Q: What chemical problem does this site on the KaiC-like domain-containing protein from Thermococcaceae pose for a binder?

A: Its helices, strands and loops mix isoleucines and a leucine with charged and small polar side chains. A binder has to cover the greasy parts while leaving the polar groups either a partner or access to water.

Q: The target sequence is: MEMRKEMLFDVMDKTPFGDLVLIEDETSYGSVLVAYALLRYARERGMKIMIDDILDSLFLVKKHLEFFGIREDFSNAIVIKTGGKMDVGNVIRKIPLEPELVIYLSRYESLINEIFSIGEYINIILNPERLFAFVEKPTELYMVINFIQGFLGNKSRKAFYIIDKNIASTLKFNPIPELEGIATTVAYIRGENGKGKVTFGKTPFIELLDREFEISLEKVLQW

The starting nanobody is: QVQLQESGGGLVQPGSSLRLSCAASGFTFSEHLMHWVRQAPGKGPEWVSIILQDVLLFNYATSVKGRFSISRDNPSKTLYLQMNSLRPEDSAVYYCARKRDIEDPDYDPLGDNIYRGQGTQVTVSS

Structure prediction before any mutation:
């Protein structure tokens, strides 16, 4: 079944504020596809959007969209940069990963608690596997996992974590099993026979379980 | 040293307008989110408004939405609050505020971590 814009937007509409959606990407284009779809959704619904740009992931999304003939400057998105050097969108804070992960999380927490005052928003977390690459011991893994878990149920945002499954599986401490436990929705995007396939492993929408949707790159990017 | 100085308060009648100003110094003003907070006698602090570095992104407490307007001028390091259609329940000391970052002196992970000035009194009385 081909995934249509209206079907995807209906699922996003029904996703409550406070939910964590985990999107596990095997296609190397998942961040581009999903980020652009969420941006289009937020614009069509008049919703605020915040992007966590980890190590210039958003710059890559912008450049890949340009290769598809889509000029997107992200000027309506507020952006929190974690490291990196290439500014895209309305960057409100740059938070270095140095000197330690604990300090980074403390700085991020202070900022995000302040951001909750802007009201309801869509939150896109691009390529969190890049943050987890700095986890060197189990205590740090659970520090980050507990930090993320602490935002579950926060009615200020709907959070969409777009993780590269292939890269995450090579990490010393693969975060995906823990993130799947926290998430209210888990979606998989994989490449097969020249098309992307989307399945749901966990969802409050029972009708989506055990179904497989085909996604066309060209069709999503024409939306 | 972070310094914030509020001004523009006064005694006015209901339905009047006032414009508050906040002069900022001791930090890179354009890199920080700014707030207005108010405190009426015998009450705790009440958040009023936020503005991001991009002046197109802002929000207000429901009690003032539609009547108050926040703005900033980054070159002059000044934050503003235009208050229209003032009501007696708006009477308070108004503070402009900036959050402390972990890098700021006296950051306290157990505290609220807010810089604010001396405040400016707004009194709405018939």
């Amino acid at each position: 079944m081909e995934m249509r814009k209206e079907m995807l937007f209906d699922v996003m509409d029904k996703t409550p504020f406070g939910d964590l959606v985990l999107i596990e990407d095997e296609t190397s284009y998942g961040s581009v596809l999903v980020a652009y779809a969420l941006l289009r959704y937020a614009r069509e619904r008049g919703m605020k959007i915040m992007i966590d740009d980890i190590l210039d992931s958003l710059f890559l999304v912008k450049k890949h969209l340009e290769f598809f003939g889509i000029r997107e400057d992200f000027s309506n998105a507020i952006v929190i940069k974690t490291g990196g050097k290439m500014d895209v969108g309305n960057v409100i804070r740059k938070i270095p990963l140095e000197p330690e992960l604990v300090i980074y999380l403390s700085r991020y927490e202070s900022l995000i608690n302040e951001i909750f005052s802007i009201g309801e928003y869509i939150n896109i977390i691009l390529n969190p596997e890049r943050l987890f690459a700095f986890v060197e011991k189990p205590t740090e893994l659970y520090m980050v996992i507990n930090f993320i878990q602490g935002f579950l149920g926060n009615k200020s945002r709907k959070a969409f974590y777009i993780i590269d499954k292939n890269i995450a599986s090579t990490l010393k401490f693969n975060p995906i099993p823990e993130l799947e436990g926290i998430a209210t929705t888990v979606a998989y995007i994989r490449g097969e026979n020249g098309k992307g396939k989307v399945t749901f492993g966990k969802t409050p929408f029972i009708e989506l379980l055990d179904r497989e949707f085909e996604i066309s790159l060209e069709k999503v990017l024409q939306w | 040293q972070v310094q914030l100085q509020e001004s523009g308060g006064g005694l006015v009648q209901p339905g009047s307008s006032l414009r508050l100003s906040c002069a900022a110094s001791g930090f890179t003003f354009s890199e920080h989110l700014m707030h207005w907070v108010r405190q009426a006698p015998g009450k705790g602090p009440e958040w009023v408004s936020i503005i991001l570095q991009d002046v197109l992104l802002f929000n207000y407490a429901t009690s003032v939405k539609g009547r108050f307007s926040i703005s900033r001028d980054n070159p002059s390091k000044t934050l503003y609050l235009q208050m229209n259609s003032l009501r007696p329940e708006d009477s308070a000391v108004y503070y402009c505020a900036r959050k402390r970052d972990i890098e700021d002196p006296d950051y306290d992970p157990l505290g609220d971590n807010i810089y604010r000035g001396q405040g400016t009194q707004v009194t709405v009385s018939s």

How are its variants compared?

A: Each round mutates the incumbent, the best design so far, and is judged against it. All structures and binding changes are computed predictions, unconfirmed by experiment. Numbering is sequential along each chain and follows no antibody scheme.

Q: What does Glu31Trp, in the binder's CDR1, do?

A: Predicted binding is weaker. Glu31 only grazes the target's Ile92 and Arg93, so lost contacts hardly explain this, and the variant has no reliable pose to inspect. The starting design remains the incumbent.

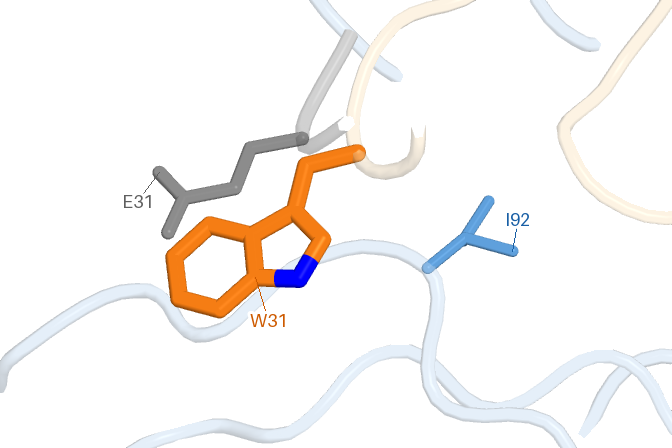
Glu31Trp beside target Ile92, with the old side chain in gray, the new one in orange and the target in blue. Here and below, any dashes link polar atoms that lie close in one sampled model; the text counts only contacts that most of the models share.

Q: And Asp54Thr, in CDR2?

A: Predicted binding is essentially unchanged, so the incumbent stays. Asp54 rests against target Asn90 and hydrogen-bonds to it, whereas threonine just brushes target Ile78 and Asn90. Binder Lys99 gains a hydrogen bond to the backbone of target Ser110. Either that compensates, or the original bond contributes little.

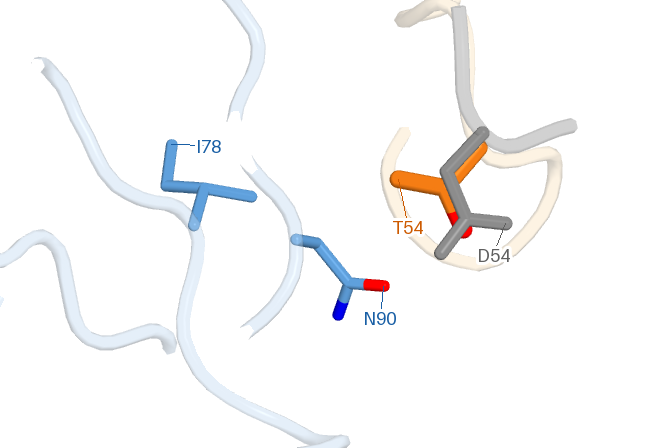
Asp54Thr with target Ile78 and Asn90.

Q: What about Leu33Pro in CDR1 together with Glu103Asp in CDR3?

A: Predicted affinity is lower, and the pair is dropped. Leu33 lies against target Leu111 and Glu114, while Glu103 forms a salt bridge with target Arg107. The variant cannot be placed with confidence. Proline might remove packing or distort the backbone, but this round cannot separate the mutations.

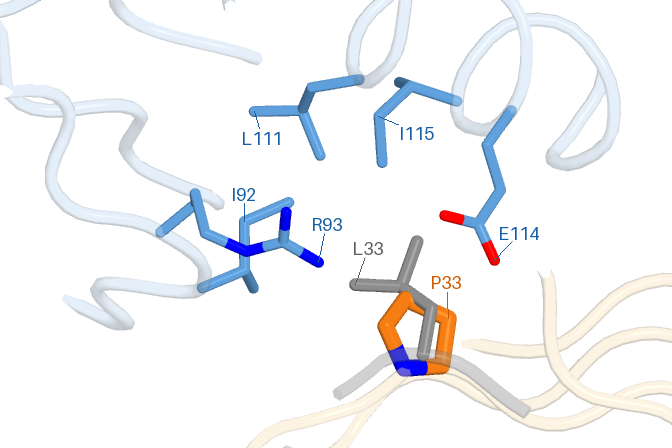
Leu33Pro among target Ile92, Arg93, Leu111, Glu114 and Ile115.

Q: How do Asp54Asn in CDR2 and Ile102Leu in CDR3 fare together?

A: They leave predicted binding about the same, and neither is kept. Asn54 still touches target Asn90, without the hydrogen bond. Binder residue 102 shifts from the target's Ile103 and Arg107 to its Ser106 and Arg107, plausibly an even trade between similarly sized hydrocarbons.

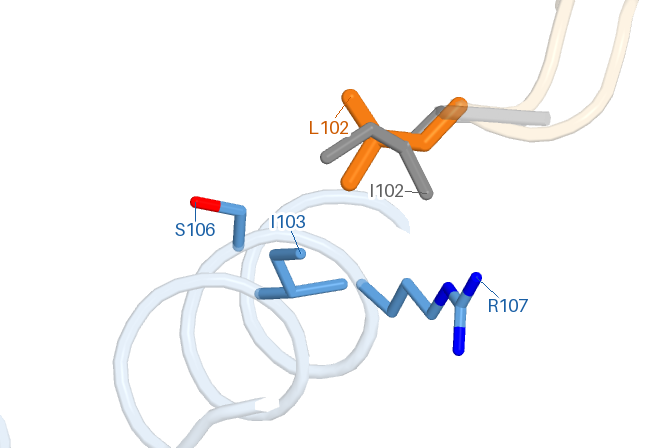
Ile102Leu near target Ile103, Ser106 and Arg107.

Q: What happens with Leu33Arg?

A: The modelled interface deteriorates sharply, with no dependable pose. Arginine could in principle pair with target Glu114, but the leucine it replaces also covers target Leu111. Burying a charge against that nonpolar surface probably costs too much, and leucine stays.

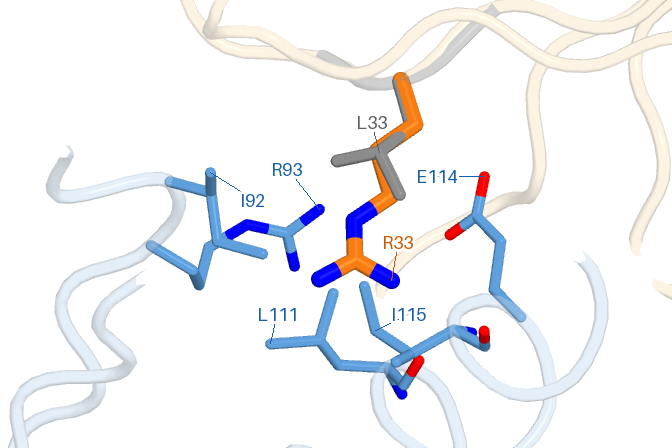
Leu33Arg, laid onto the earlier design's pose, near target Ile92, Leu111, Glu114 and Ile115.

Q: And Gln53Trp, in CDR2?

A: Predicted binding is much weaker, so glutamine is retained. It nestles against target Ile92 and hydrogen-bonds to that residue's backbone. The variant's placement is uncertain, but a bulky, rigid indole may be unable to approach the strand as a slim amide does.

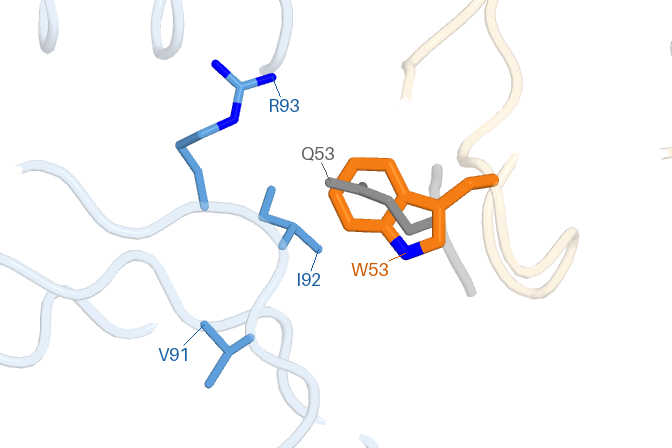
Gln53Trp beside target Val91, Ile92 and Arg93.

Q: What does Leu33Phe do?

A: Predicted binding is stronger, and this variant becomes the incumbent. Phenylalanine keeps leucine's contacts with target Leu111 and Glu114 and also reaches target Ile92 and Ile115. The larger ring seems to fill a hydrophobic space between strand and helix that leucine only partly occupies.

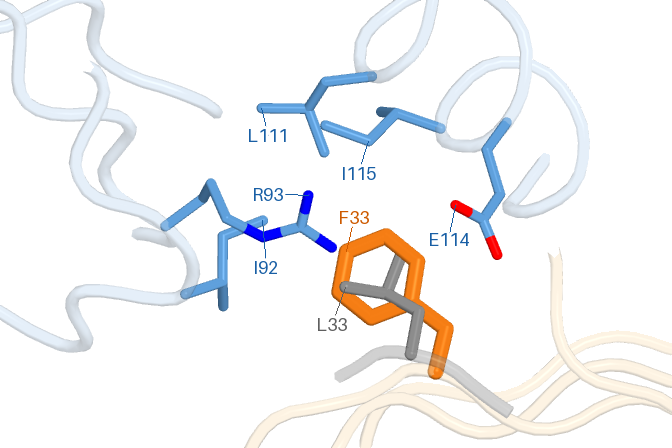
Leu33Phe among target Ile92, Arg93, Leu111, Glu114 and Ile115.

Q: With Phe33 in place, how does Gln53Asn compare?

A: Predicted affinity is about level, and Gln53 stays. The shorter amide preserves the hydrogen bond to the backbone of target Ile92 but gives up the packing there, while binder Leu52 picks up target Ile118. This suggests that either amide can serve at the strand.

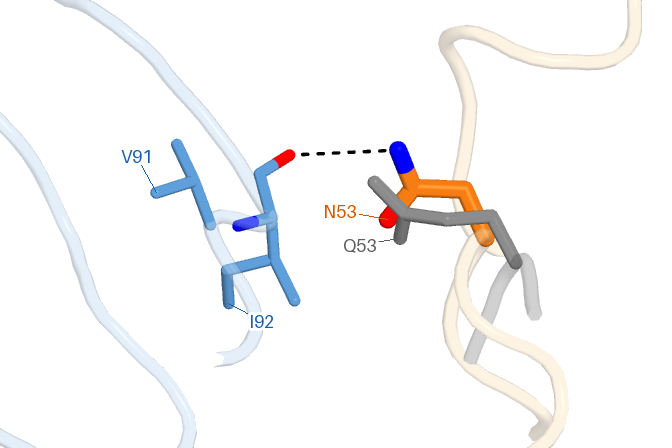
Gln53Asn with target Val91 and Ile92.

Q: What about Phe33His?

A: Predicted binding is greatly reduced, and no trustworthy pose emerges. Histidine is aromatic too, but smaller, with nitrogens that need hydrogen-bond partners. The target's Ile92, Leu111 and Ile115 side chains offer none, so the value of Phe33, which stays, probably depends on its being nonpolar.

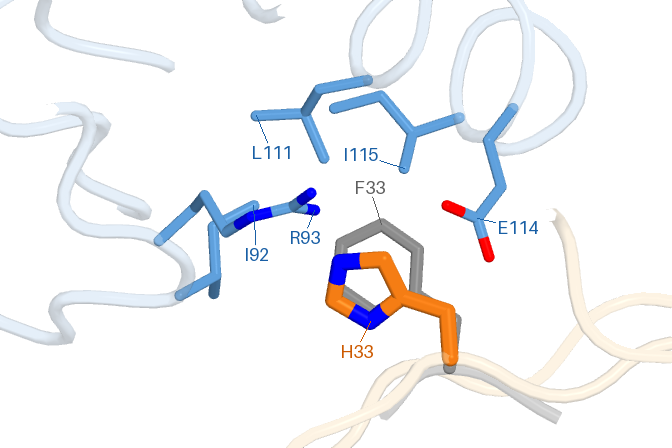
Phe33His among target Ile92, Arg93, Leu111, Glu114 and Ile115.

Q: And Phe33Ser combined with Ile102Thr?

A: Predicted affinity is far lower, and the incumbent holds. Small hydroxyl-bearing side chains replace both the ring in the hydrophobic patch and an isoleucine that leans on target Arg107. Lost nonpolar packing is a likely cause, though the pose is unresolved and neither mutation can be blamed alone.

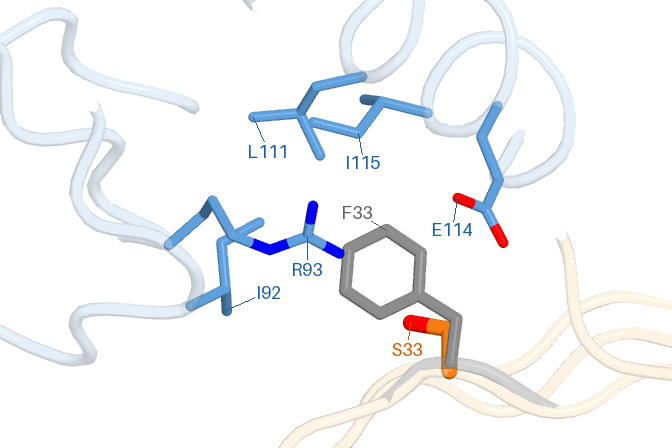
Phe33Ser, laid onto the earlier design's pose, near target Ile92, Leu111, Glu114 and Ile115.

Q: What comes of Leu57Phe in CDR2 with Glu103Asp in CDR3?

A: The modelled interface improves, and both mutations are carried forward. Leu57 touches target Lys48 and Ile78, while Phe57 touches only Ile78. Asp103 keeps the salt bridge to target Arg107 but loses glutamate's packing against it. Binder Leu52 gains contact with target Ile118. These contacts do not clearly explain the gain, and the credit belongs to the pair.

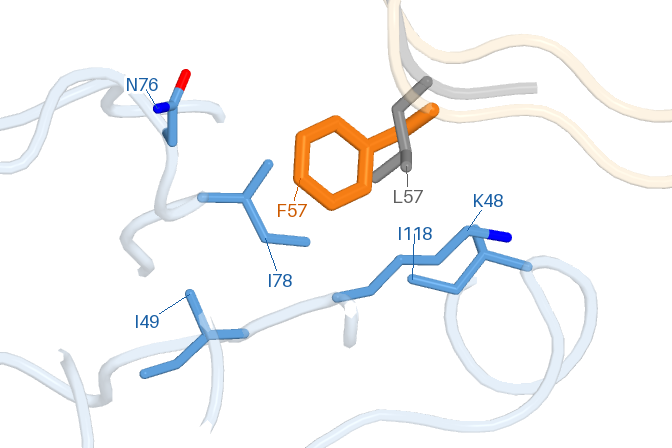
Leu57Phe near target Lys48, Ile49, Asn76, Ile78 and Ile118.

Q: What does Asp54Asn do by itself on this incumbent?

A: Predicted binding is much stronger, making this the new incumbent. The hydrogen bond to target Asn90 disappears, and Asn54 only skims target Ile78, Asn90 and Ile92. Nearby, however, binder Phe57 now reaches target Ile49 and Ile118. Removing a charge may let CDR2 settle onto the hydrophobic surface. The same mutation made no clear difference alongside Ile102Leu in the starting design, so its benefit appears to depend on the surrounding sequence.

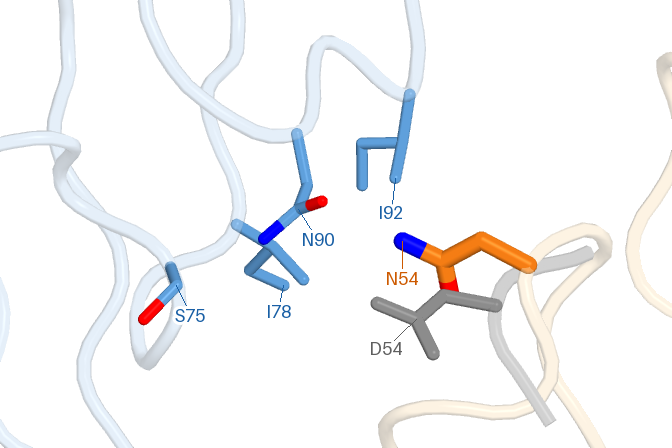
Asp54Asn with target Ser75, Ile78, Asn90 and Ile92.

Q: How does Phe57Lys fare?

A: Predicted binding is far weaker, so Phe57 remains. Its ring lies across target Lys48, Ile49, Ile78 and Ile118. The variant has no convincing pose, but lysine would presumably cover the isoleucines poorly and bring a positive charge close to target Lys48.

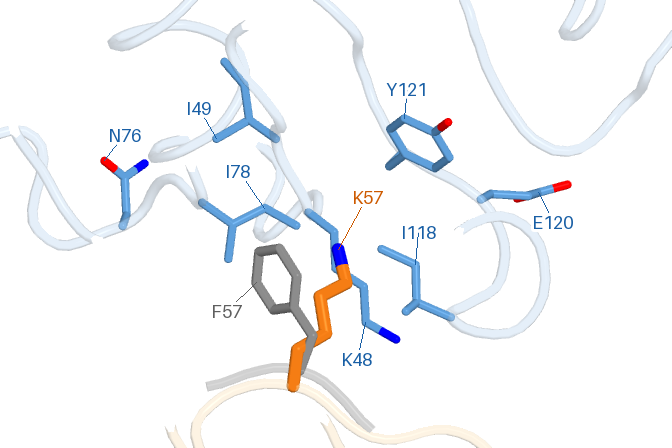
Phe57Lys, laid onto the earlier design's pose, near target Lys48, Ile49, Ile78 and Ile118.

Q: And Gln53Tyr together with Asp103Phe?

A: The modelled interface deteriorates badly, and both are discarded. Aromatic rings replace the amide that bonds to the backbone of target Ile92 and the carboxylate that pairs with target Arg107. Phenylalanine cannot form that salt bridge, but with no reliable pose, either mutation or both could be responsible.

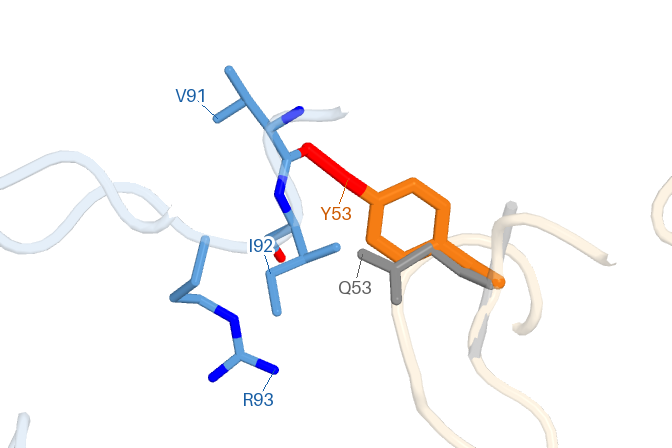
Gln53Tyr beside target Val91, Ile92 and Arg93.

Q: What about Ile50Lys, in CDR2?

A: Predicted affinity is much lower, and isoleucine is kept. It sits against the target's helical Ser117 and Ile118. The lysine variant cannot be positioned with any certainty; its charge is probably costly to bury here, even with target Glu114 nearby.

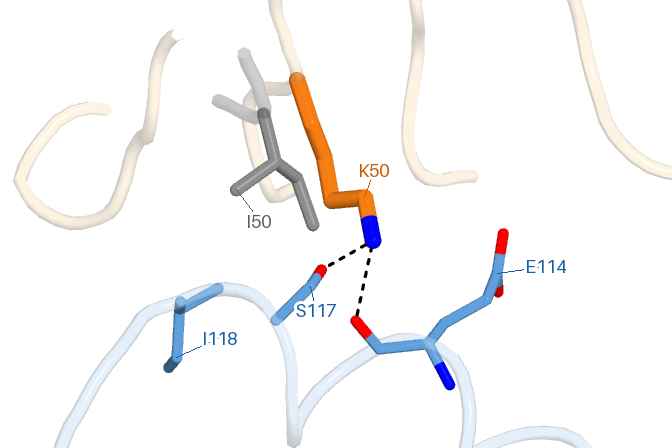
Ile50Lys with target Glu114, Ser117 and Ile118.

Q: What follows from Leu52Arg in CDR2 plus Arg100Lys in CDR3?

A: Predicted binding is severely reduced, the pose is uncertain, and the incumbent stands. Leu52 contacts target Ile78 and Ile118, whereas Arg100 scarcely meets target Ser110. A new charge between isoleucines is the likelier cause, although this round does not isolate it.

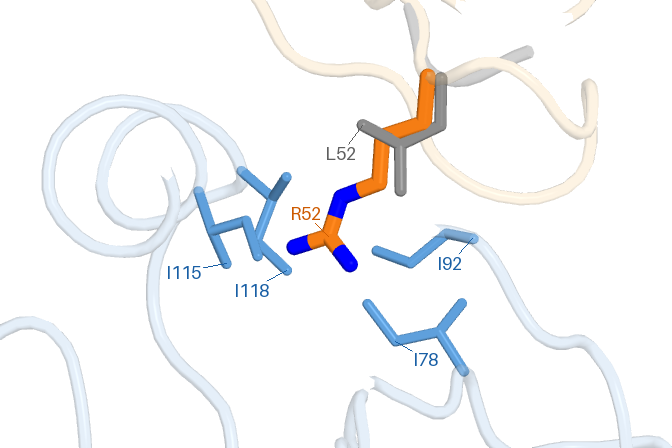
Leu52Arg, laid onto the earlier design's pose, near target Ile78, Ile92, Ile115 and Ile118.

Q: And Ile102Val, in CDR3?

A: There is no appreciable change in predicted binding, so Ile102 stays. Isoleucine touches target Ser106 in the incumbent, and valine touches target Arg107 instead. The position seems to need no exact hydrocarbon shape.

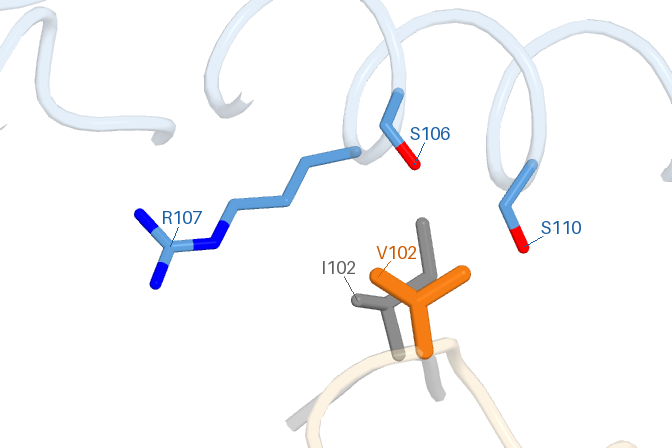
Ile102Val near target Ser106, Arg107 and Ser110.

Q: Which design ranks highest overall?

A: The one carrying Leu33Phe, Asp54Asn, Leu57Phe and Glu103Asp, whose modelled interface is confident and whose predicted binding is far stronger than the starting design's.

Its sequence is: QVQLQESGGGLVQPGSSLRLSCAASGFTFSEHFMHWVRQAPGKGPEWVSIILQNVLFFNYATSVKGRFSISRDNPSKTLYLQMNSLRPEDSAVYYCARKRDIDDPDYDPLGDNIYRGQGTQVTVSS

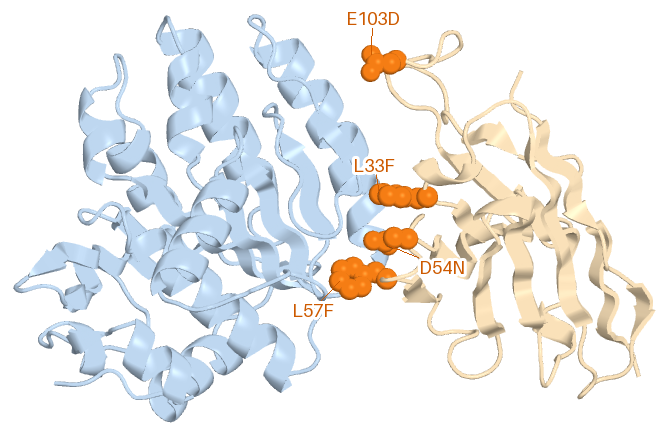
The whole final complex, with the target in pale blue, the binder in pale orange and the side chains that differ from the start as orange spheres.

Q: What does this target want from a binder, then?

A: The predictions favor a nonpolar core. Phenylalanine is the best residue tried at binder position 33, spanning target Ile92, Leu111, Glu114 and Ile115. In CDR2, Ile50, Leu52 and Phe57 together cover the patch around target Ile78 and Ile118, and in that setting neutral Asn54 is preferred to aspartate.

Around the core, the models favor matched polar groups. Binder His35 hydrogen-bonds to target Glu114, and the backbone of binder Phe58 to target Lys48. Binder Gln53, Asn59 and Lys99 bond to the target backbone at Ile92, Ser117 and Ser110, respectively. Binder Asp101 and Asp103 form salt bridges with target Arg93 and Arg107. Of these positions, only 53 and 103 are varied, so the case for the others rests on modelled contacts alone.

Binder position 53 tolerates either amide, and 102 accepts valine as well as isoleucine. The predictions argue against positive charge at 33, 50, 57 and probably 52, polar side chains at 33, tryptophan at 31, and bulky aromatics at 53.